The target is a SinR family protein from Comamonadaceae.

Target sequence: MNKILFGYDLNKQGQDYAALIKRIQATFPNYWHCLDSTWIVETPSSATQVRDWLSPLIDSNDELFVVDITGKQAAWKGFTGTCSSWLSDNL

Starting nanobody, numbered sequentially along its chain: EVQLVESGGGVVQPGGSLRLSCAASGFTVRDAFLYWYRQAAGIERELIASISLDGVTLYVDSVKGRFTISRDNSENTMYLQMNSLRAEDTGLYYCTAAPPIGRTEGVSTYRSYWGQGTLVTVSS

Co-folded model of the target and the binder:
Amino acid sequence: MNKILFGYDLNKQGQDYAALIKRIQATFPNYWHCLDSTWIVETPSSATQVRDWLSPLIDSNDELFVVDITGKQAAWKGFTGTCSSWLSDNL
Amino acid sequence: EVQLVESGGGVVQPGGSLRLSCAASGFTVRDAFLYWYRQAAGIERELIASISLDGVTLYVDSVKGRFTISRDNSENTMYLQMNSLRAEDTGLYYCTAAPPIGRTEGVSTYRSYWGQGTLVTVSS
């Protein structure tokens, strides 16, 4: 299983932000979305596959970054509750 | 108790077709993330197909256009239709399922369940 971090910047109106979130939640069984536009997902998919799956959901003016962080060190600050424990359990 | 049982593997000539079945018990396939993996000898398992909760399918490029993942909610079974088979498709095929265990604001977790595998041999 891969640990994939991705982030997006949604420029200009007309994008259904709630629909994007619902589609991401319906795709990945194990996710962390405790920042506004940043997700970490556990998936058998590669970073390239995740990018290609997300691309139709965003407009040509939007930005998307996807990185495989499997086995890399992580540190965080300010999260509490399940947001913090998920990072400890999964990273 | 959760179980996944694969069937439908066998020996087939190049260009042939097979349909793999994965019968599920202990959970509803409609409510789970569903996957097919394959493993050739001496190689790590490779994800080849997935179906999300909303029914969107995703395939690795090497099988795209040839393989189709599907589910039948009335039979509680998922399938892999394999067409235009090639020698490099030979391997042990596993179904997996990930019914979500818990979702809270901002996070989701799951447990993966695996079948025992069914062997596909493509040989001329």

All structures here are computed rather than measured, so read every effect on binding as a prediction.

Problem: After Gly102→Glu in the binder's CDR3, does binding to the target go down?

Solution: No, it is predicted to go up. The starting nanobody cannot be placed reliably on the target, whereas this mutant can. Glu102 makes no lasting contact, so the contacts do not explain the gain. The mutant becomes the parent sequence, on which further substitutions are made.

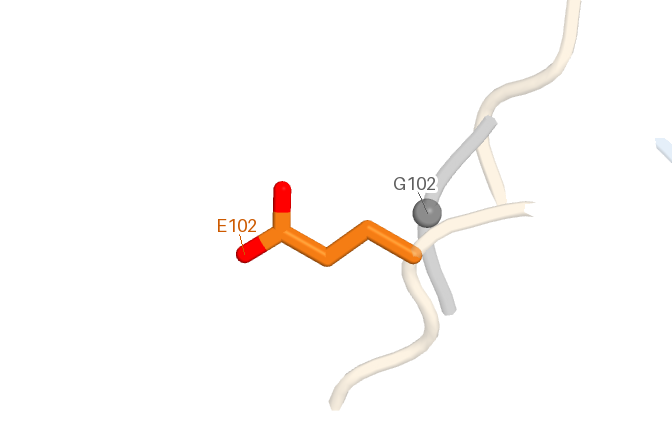
Gly102→Glu, with no target residue near enough to draw; close-ups show the old side chain in gray, the new in orange and target residues in blue. Throughout, dashed lines are the polar contacts of just the one model drawn; some don't hold up in repeat predictions, and the text doesn't count them.

Problem: What is the binding outcome of Arg103→Val in CDR3?

Solution: No meaningful shift is predicted. Arg103 hydrogen-bonds to the backbone of target Gln25, while valine only grazes target Tyr31, and binder Tyr110 loses its packing against target Asn30. These contacts seem dispensable at this stage, but with nothing gained the parent sequence keeps arginine.

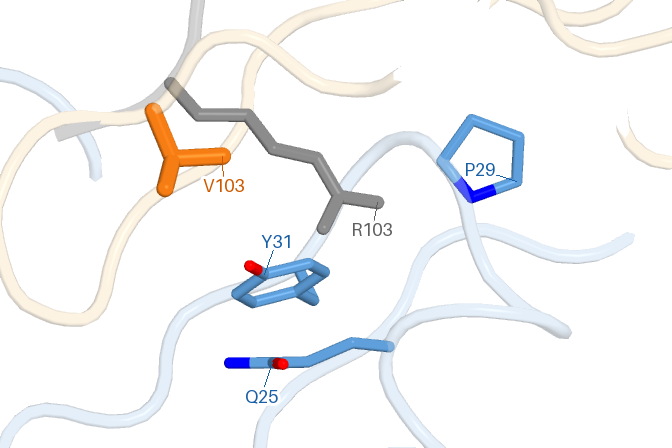
Arg103→Val beside target Gln25, Pro29 and Tyr31.

Problem: Does the nanobody bind better with Gly106→Leu in CDR3?

Solution: No, modelled binding is about the same. Leucine preserves glycine's backbone hydrogen bond with target His33 and adds packing against target Cys83. Binder Thr104 and Glu105 gain backbone hydrogen bonds, while binder Leu58 leaves target Trp53. The changes may offset each other, and Gly106 stays.

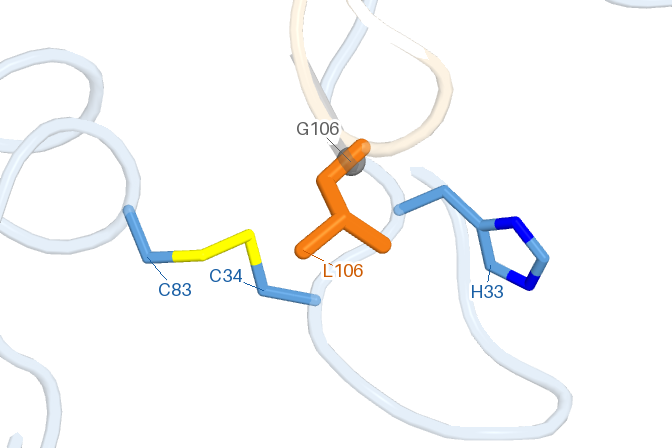
Gly106→Leu beside target His33, Cys34 and Cys83.

Problem: Would you expect Gly106→Tyr to make a better or a worse binder?

Solution: Neither; the prediction stays comparable. The pose shifts, with binder Thr104 and Glu105 again gaining hydrogen bonds as packing against target Pro29, Pro44 and Trp53 is lost. The backbone bond with target His33 survives, suggesting that the main chain matters more here than the side chain. Glycine remains.

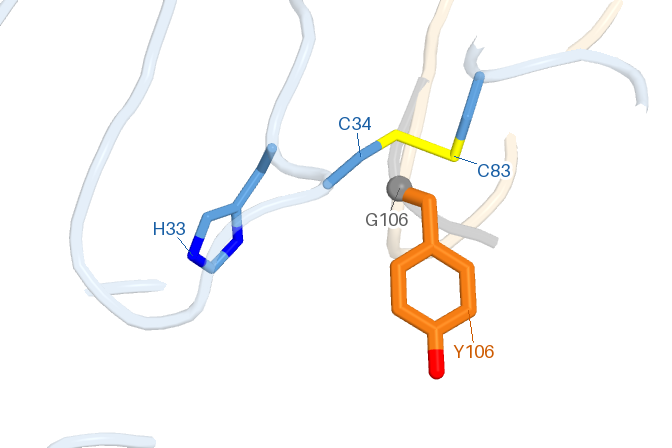
Gly106→Tyr with target His33, Cys34 and Cys83.

Problem: After Ser52→Phe in CDR2, does binding go down?

Solution: No, predicted binding rises instead. Serine only brushes target Ala26, whereas phenylalanine rests against Thr27 in the same target helix. The larger ring probably covers surface that serine cannot reach, outweighing the packing lost by binder Tyr37 and Leu58. Phe52 joins the parent sequence.

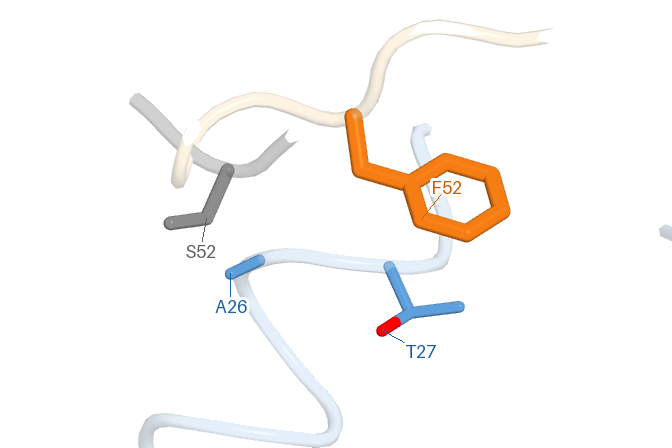
Ser52→Phe beside target Ala26 and Thr27.

Problem: What does Arg103→Ile do to binding?

Solution: A large reduction is predicted. In this parent sequence, Arg103 hydrogen-bonds to target Tyr31 and the backbone of target Gln25. With isoleucine, no reliable pose emerges, so the loss cannot be traced to a particular contact. The substitution is dropped.

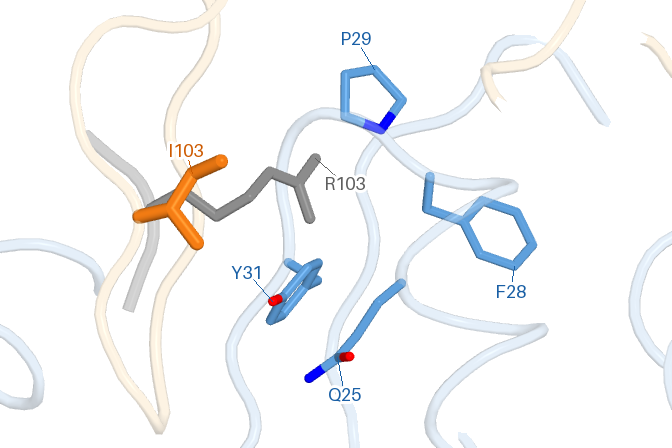
Arg103→Ile with target Gln25, Phe28, Pro29 and Tyr31.

Problem: Is the target bound better with Leu53→His in CDR2?

Solution: No, computed binding is worse. Leu53 lies against target Ala26 and shares a backbone hydrogen bond with it, while histidine holds no steady contact. The pose moves, and binder Phe33 loses target Thr27, Phe28 and Pro29, although binder Tyr35 and Tyr37 gain contacts. A polar ring may suit the small, nonpolar alanine poorly. Leu53 stays.

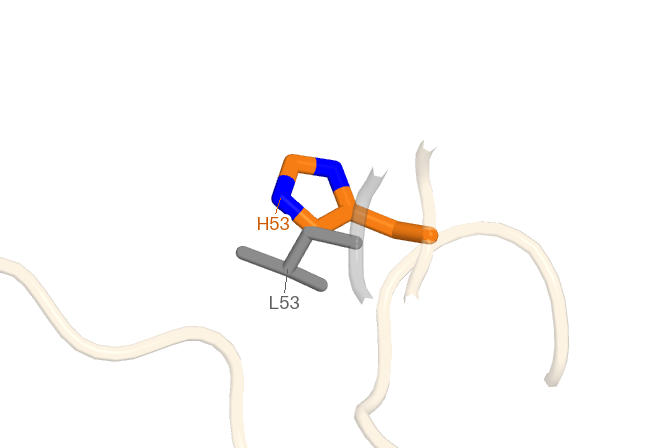
Leu53→His, with the old binder laid onto the new pose and no target residue near enough to draw.

Problem: Does Asp54→Ile in CDR2 make a better or a worse binder?

Solution: A far worse binder, by prediction. Asp54 forms a salt bridge with target Arg23 and sits against target Ala26, whereas the mutant has no dependable pose. Isoleucine cannot pair with arginine's positive charge, which plausibly explains the loss. The parent sequence keeps aspartate.

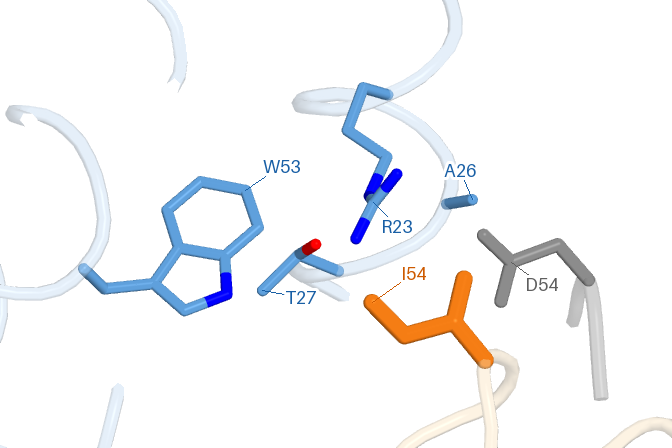
Asp54→Ile with target Arg23, Ala26, Thr27 and Trp53.

Problem: After Glu105→Pro in CDR3, does binding go down?

Solution: No, it goes up in the model. Both residues hydrogen-bond through their backbone to target Gln25, so the contacts do not explain the difference. Proline restricts backbone motion and may help hold the loop in its bound shape. Pro105 is carried forward.

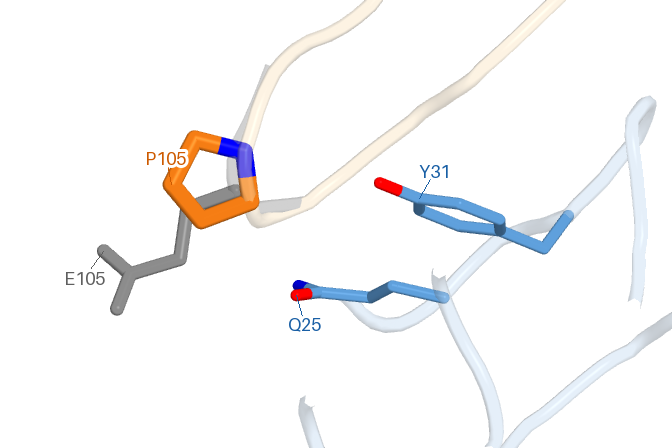
Glu105→Pro beside target Gln25 and Tyr31.

Problem: What is the binding outcome of Ser108→Gly in CDR3?

Solution: A predicted improvement. Glycine keeps the backbone hydrogen bonds to target Tyr31 and Trp86, but gives up serine's packing against Tyr31 and its bond to the backbone of target Pro29. Binder Arg103 now lies against Pro29 and bonds to the target backbone there and at Phe28, while binder Pro105 loses its bond to target Gln25. Removing the side chain may make room for the arginine. Gly108 enters the parent sequence.

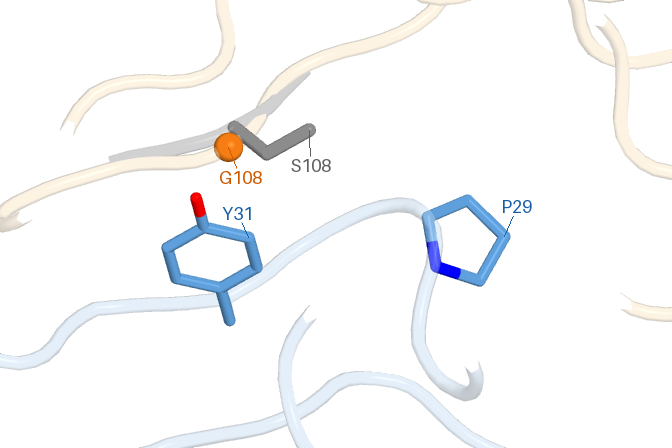
Ser108→Gly beside target Pro29 and Tyr31.

Problem: Does the nanobody bind better with Tyr110→Asn in CDR3?

Solution: No, it is predicted to bind far worse. Tyr110 covers target Pro29 and Asn30 and hydrogen-bonds to target Glu42. Asparagine makes only a backbone bond with Pro29, and the pose shifts, with binder Phe33 losing packing as binder Tyr35 gains contacts. The short amide probably lacks the ring's surface and reach. Tyr110 stays.

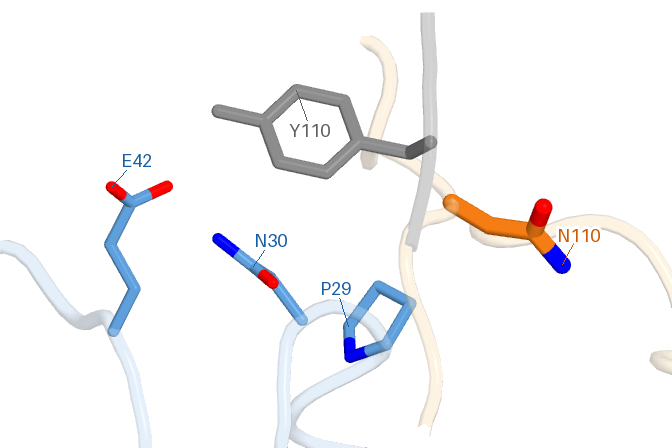
Tyr110→Asn with target Pro29, Asn30 and Glu42.

Problem: On the present parent sequence, does Arg103→Ile make a better or a worse binder?

Solution: A worse one, according to the model. Arg103 now bonds to the backbone of target Gln25, Phe28 and Pro29 and lies against Pro29 and Tyr31. Isoleucine has no side-chain hydrogen-bond donor and only skims target Tyr31, to which binder Thr104 and Val107 also lose their bonds. New contacts between Thr104 and target Thr82 apparently fail to compensate, and arginine is retained.

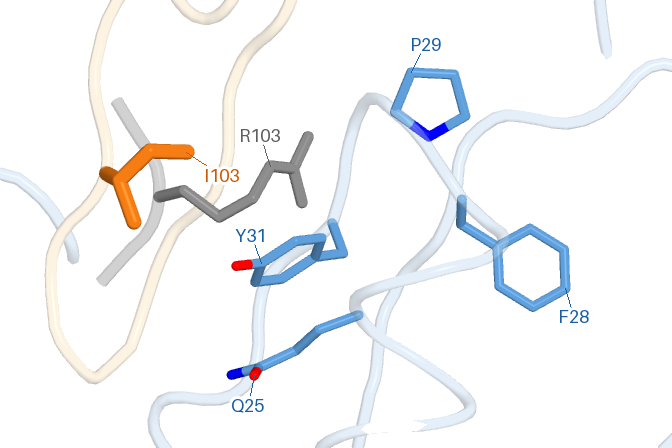
Arg103→Ile beside target Gln25, Phe28, Pro29 and Tyr31.

Problem: After Tyr110→Arg, does binding go down?

Solution: Yes, predicted binding falls sharply. Arginine could in principle pair with target Glu42, yet the mutant cannot be placed with confidence. A complementary charge seems no substitute for tyrosine's flat ring against target Pro29 and Asn30. The parent sequence is unchanged.

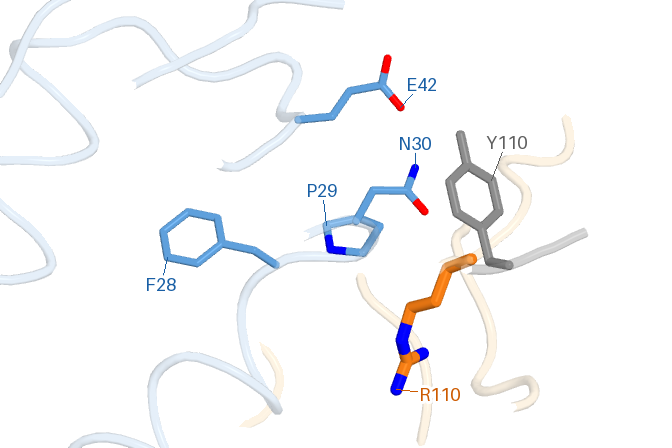
Tyr110→Arg with target Phe28, Pro29, Asn30 and Glu42.

Problem: What does Tyr110→Leu do to binding?

Solution: The model gives a large reduction and no trustworthy pose. Leucine is hydrophobic, but it is not flat and its side chain cannot hydrogen-bond to target Glu42. Together, the replacements suggest that this site favors tyrosine's ring, its hydroxyl or both. Tyr110 remains.

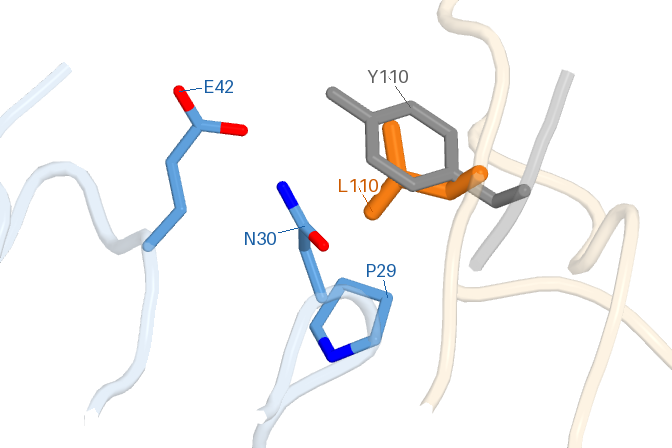
Tyr110→Leu with target Pro29, Asn30 and Glu42.

Problem: Is the target bound better with Phe52→Ala?

Solution: No, binding is expected to be worse. Phenylalanine presses against target Thr27, while alanine scarcely reaches that residue or its neighbor Ala26. Serine also falls short here, supporting the inference that the position needs bulk. Phe52 is kept.

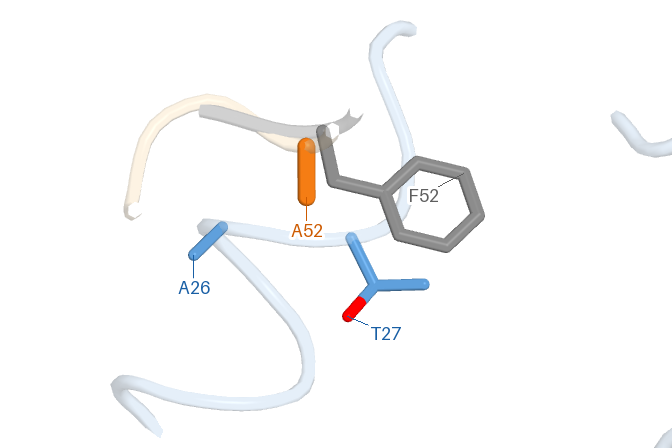
Phe52→Ala beside target Ala26 and Thr27.

Problem: Would you expect Pro99→Ile in CDR3 to make a better or a worse binder?

Solution: A better binder is predicted. Neither residue is in steady contact with the target, so the interface offers no direct explanation, though the loop's shape or internal packing may benefit. Ile99 joins the parent sequence.

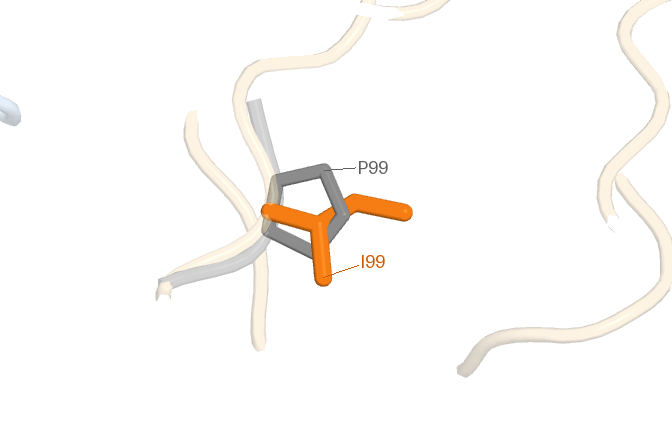
Pro99→Ile, with no target residue near enough to draw.

Problem: After Arg103→Met, does binding go down?

Solution: No, computed binding stays level. Methionine trades arginine's hydrogen bonds and packing for a resting place against target Gln25. Meanwhile, the backbones of binder Thr104 and Thr109 gain bonds to target Gln25 and Pro29, respectively, which may make up the difference. The parent sequence keeps Arg103.

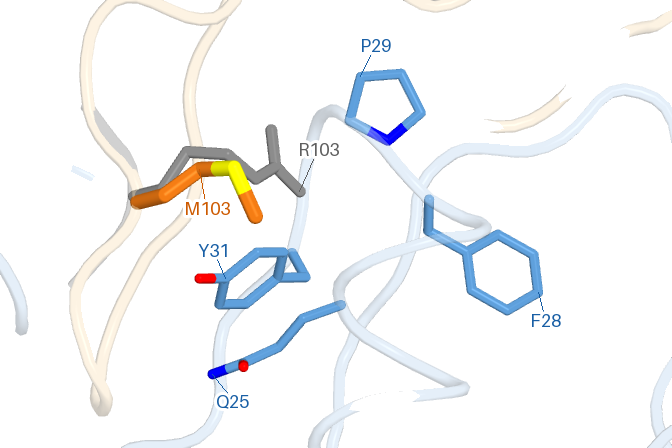
Arg103→Met with target Gln25, Phe28, Pro29 and Tyr31.

Problem: What is the binding outcome of Gly108→Tyr?

Solution: A large predicted reduction. Gly108 lies close enough for backbone hydrogen bonds with target Tyr31 and Trp86, while the mutant has no reliable pose. With glycine ahead of serine and far ahead of tyrosine, there is probably little room for a side chain. Gly108 stays.

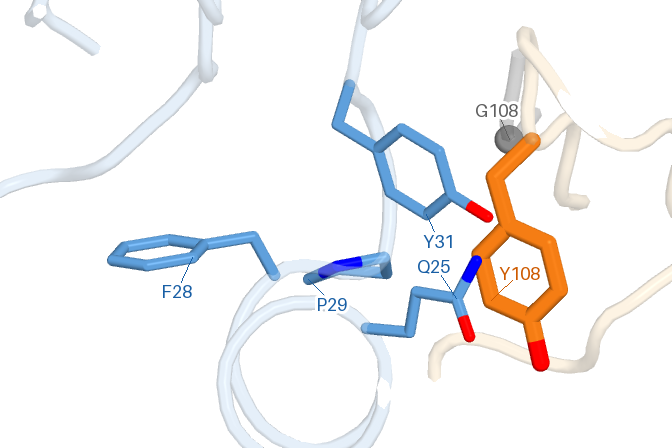
Gly108→Tyr with target Gln25, Phe28, Pro29 and Tyr31.

The best design of the series carries Ser52→Phe/Pro99→Ile/Gly102→Glu/Glu105→Pro/Ser108→Gly. Its interface is confidently modelled, and it is predicted to bind far better than the starting nanobody.

Its sequence: EVQLVESGGGVVQPGGSLRLSCAASGFTVRDAFLYWYRQAAGIERELIASIFLDGVTLYVDSVKGRFTISRDNSENTMYLQMNSLRAEDTGLYYCTAAIPIERTPGVGTYRSYWGQGTLVTVSS

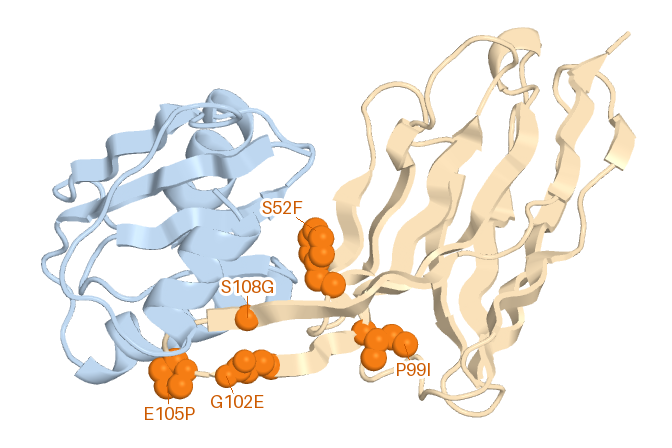
The whole final complex, with the target in pale blue, the binder in pale orange and side chains that differ from the start as orange spheres.

The predictions favor a binder that covers the target's helix end and adjoining loop, from Ala26 to Pro29, with nonpolar side chains: Phe33, a bulky Phe52, Leu53 and Ala98. Beside these, they favor an acidic Asp54 facing target Arg23, and Tyr110 spanning target Pro29, Asn30 and Glu42.

Around target Tyr31, His33 and Trp86, they favor a close approach by the CDR3 backbone, with glycine at binder position 108 and Val107 against target Thr82 and Trp86. Binder Ile99, Glu102 and Pro105 help without any steady side-chain contact. Position 106 tolerates leucine or tyrosine, and valine and methionine each match Arg103 in the parent sequence where they are tried. The binder choices to avoid, as modelled, are a small residue at 52, histidine at 53, isoleucine at 54 or 103, bulk at 108, and asparagine, arginine or leucine in place of Tyr110.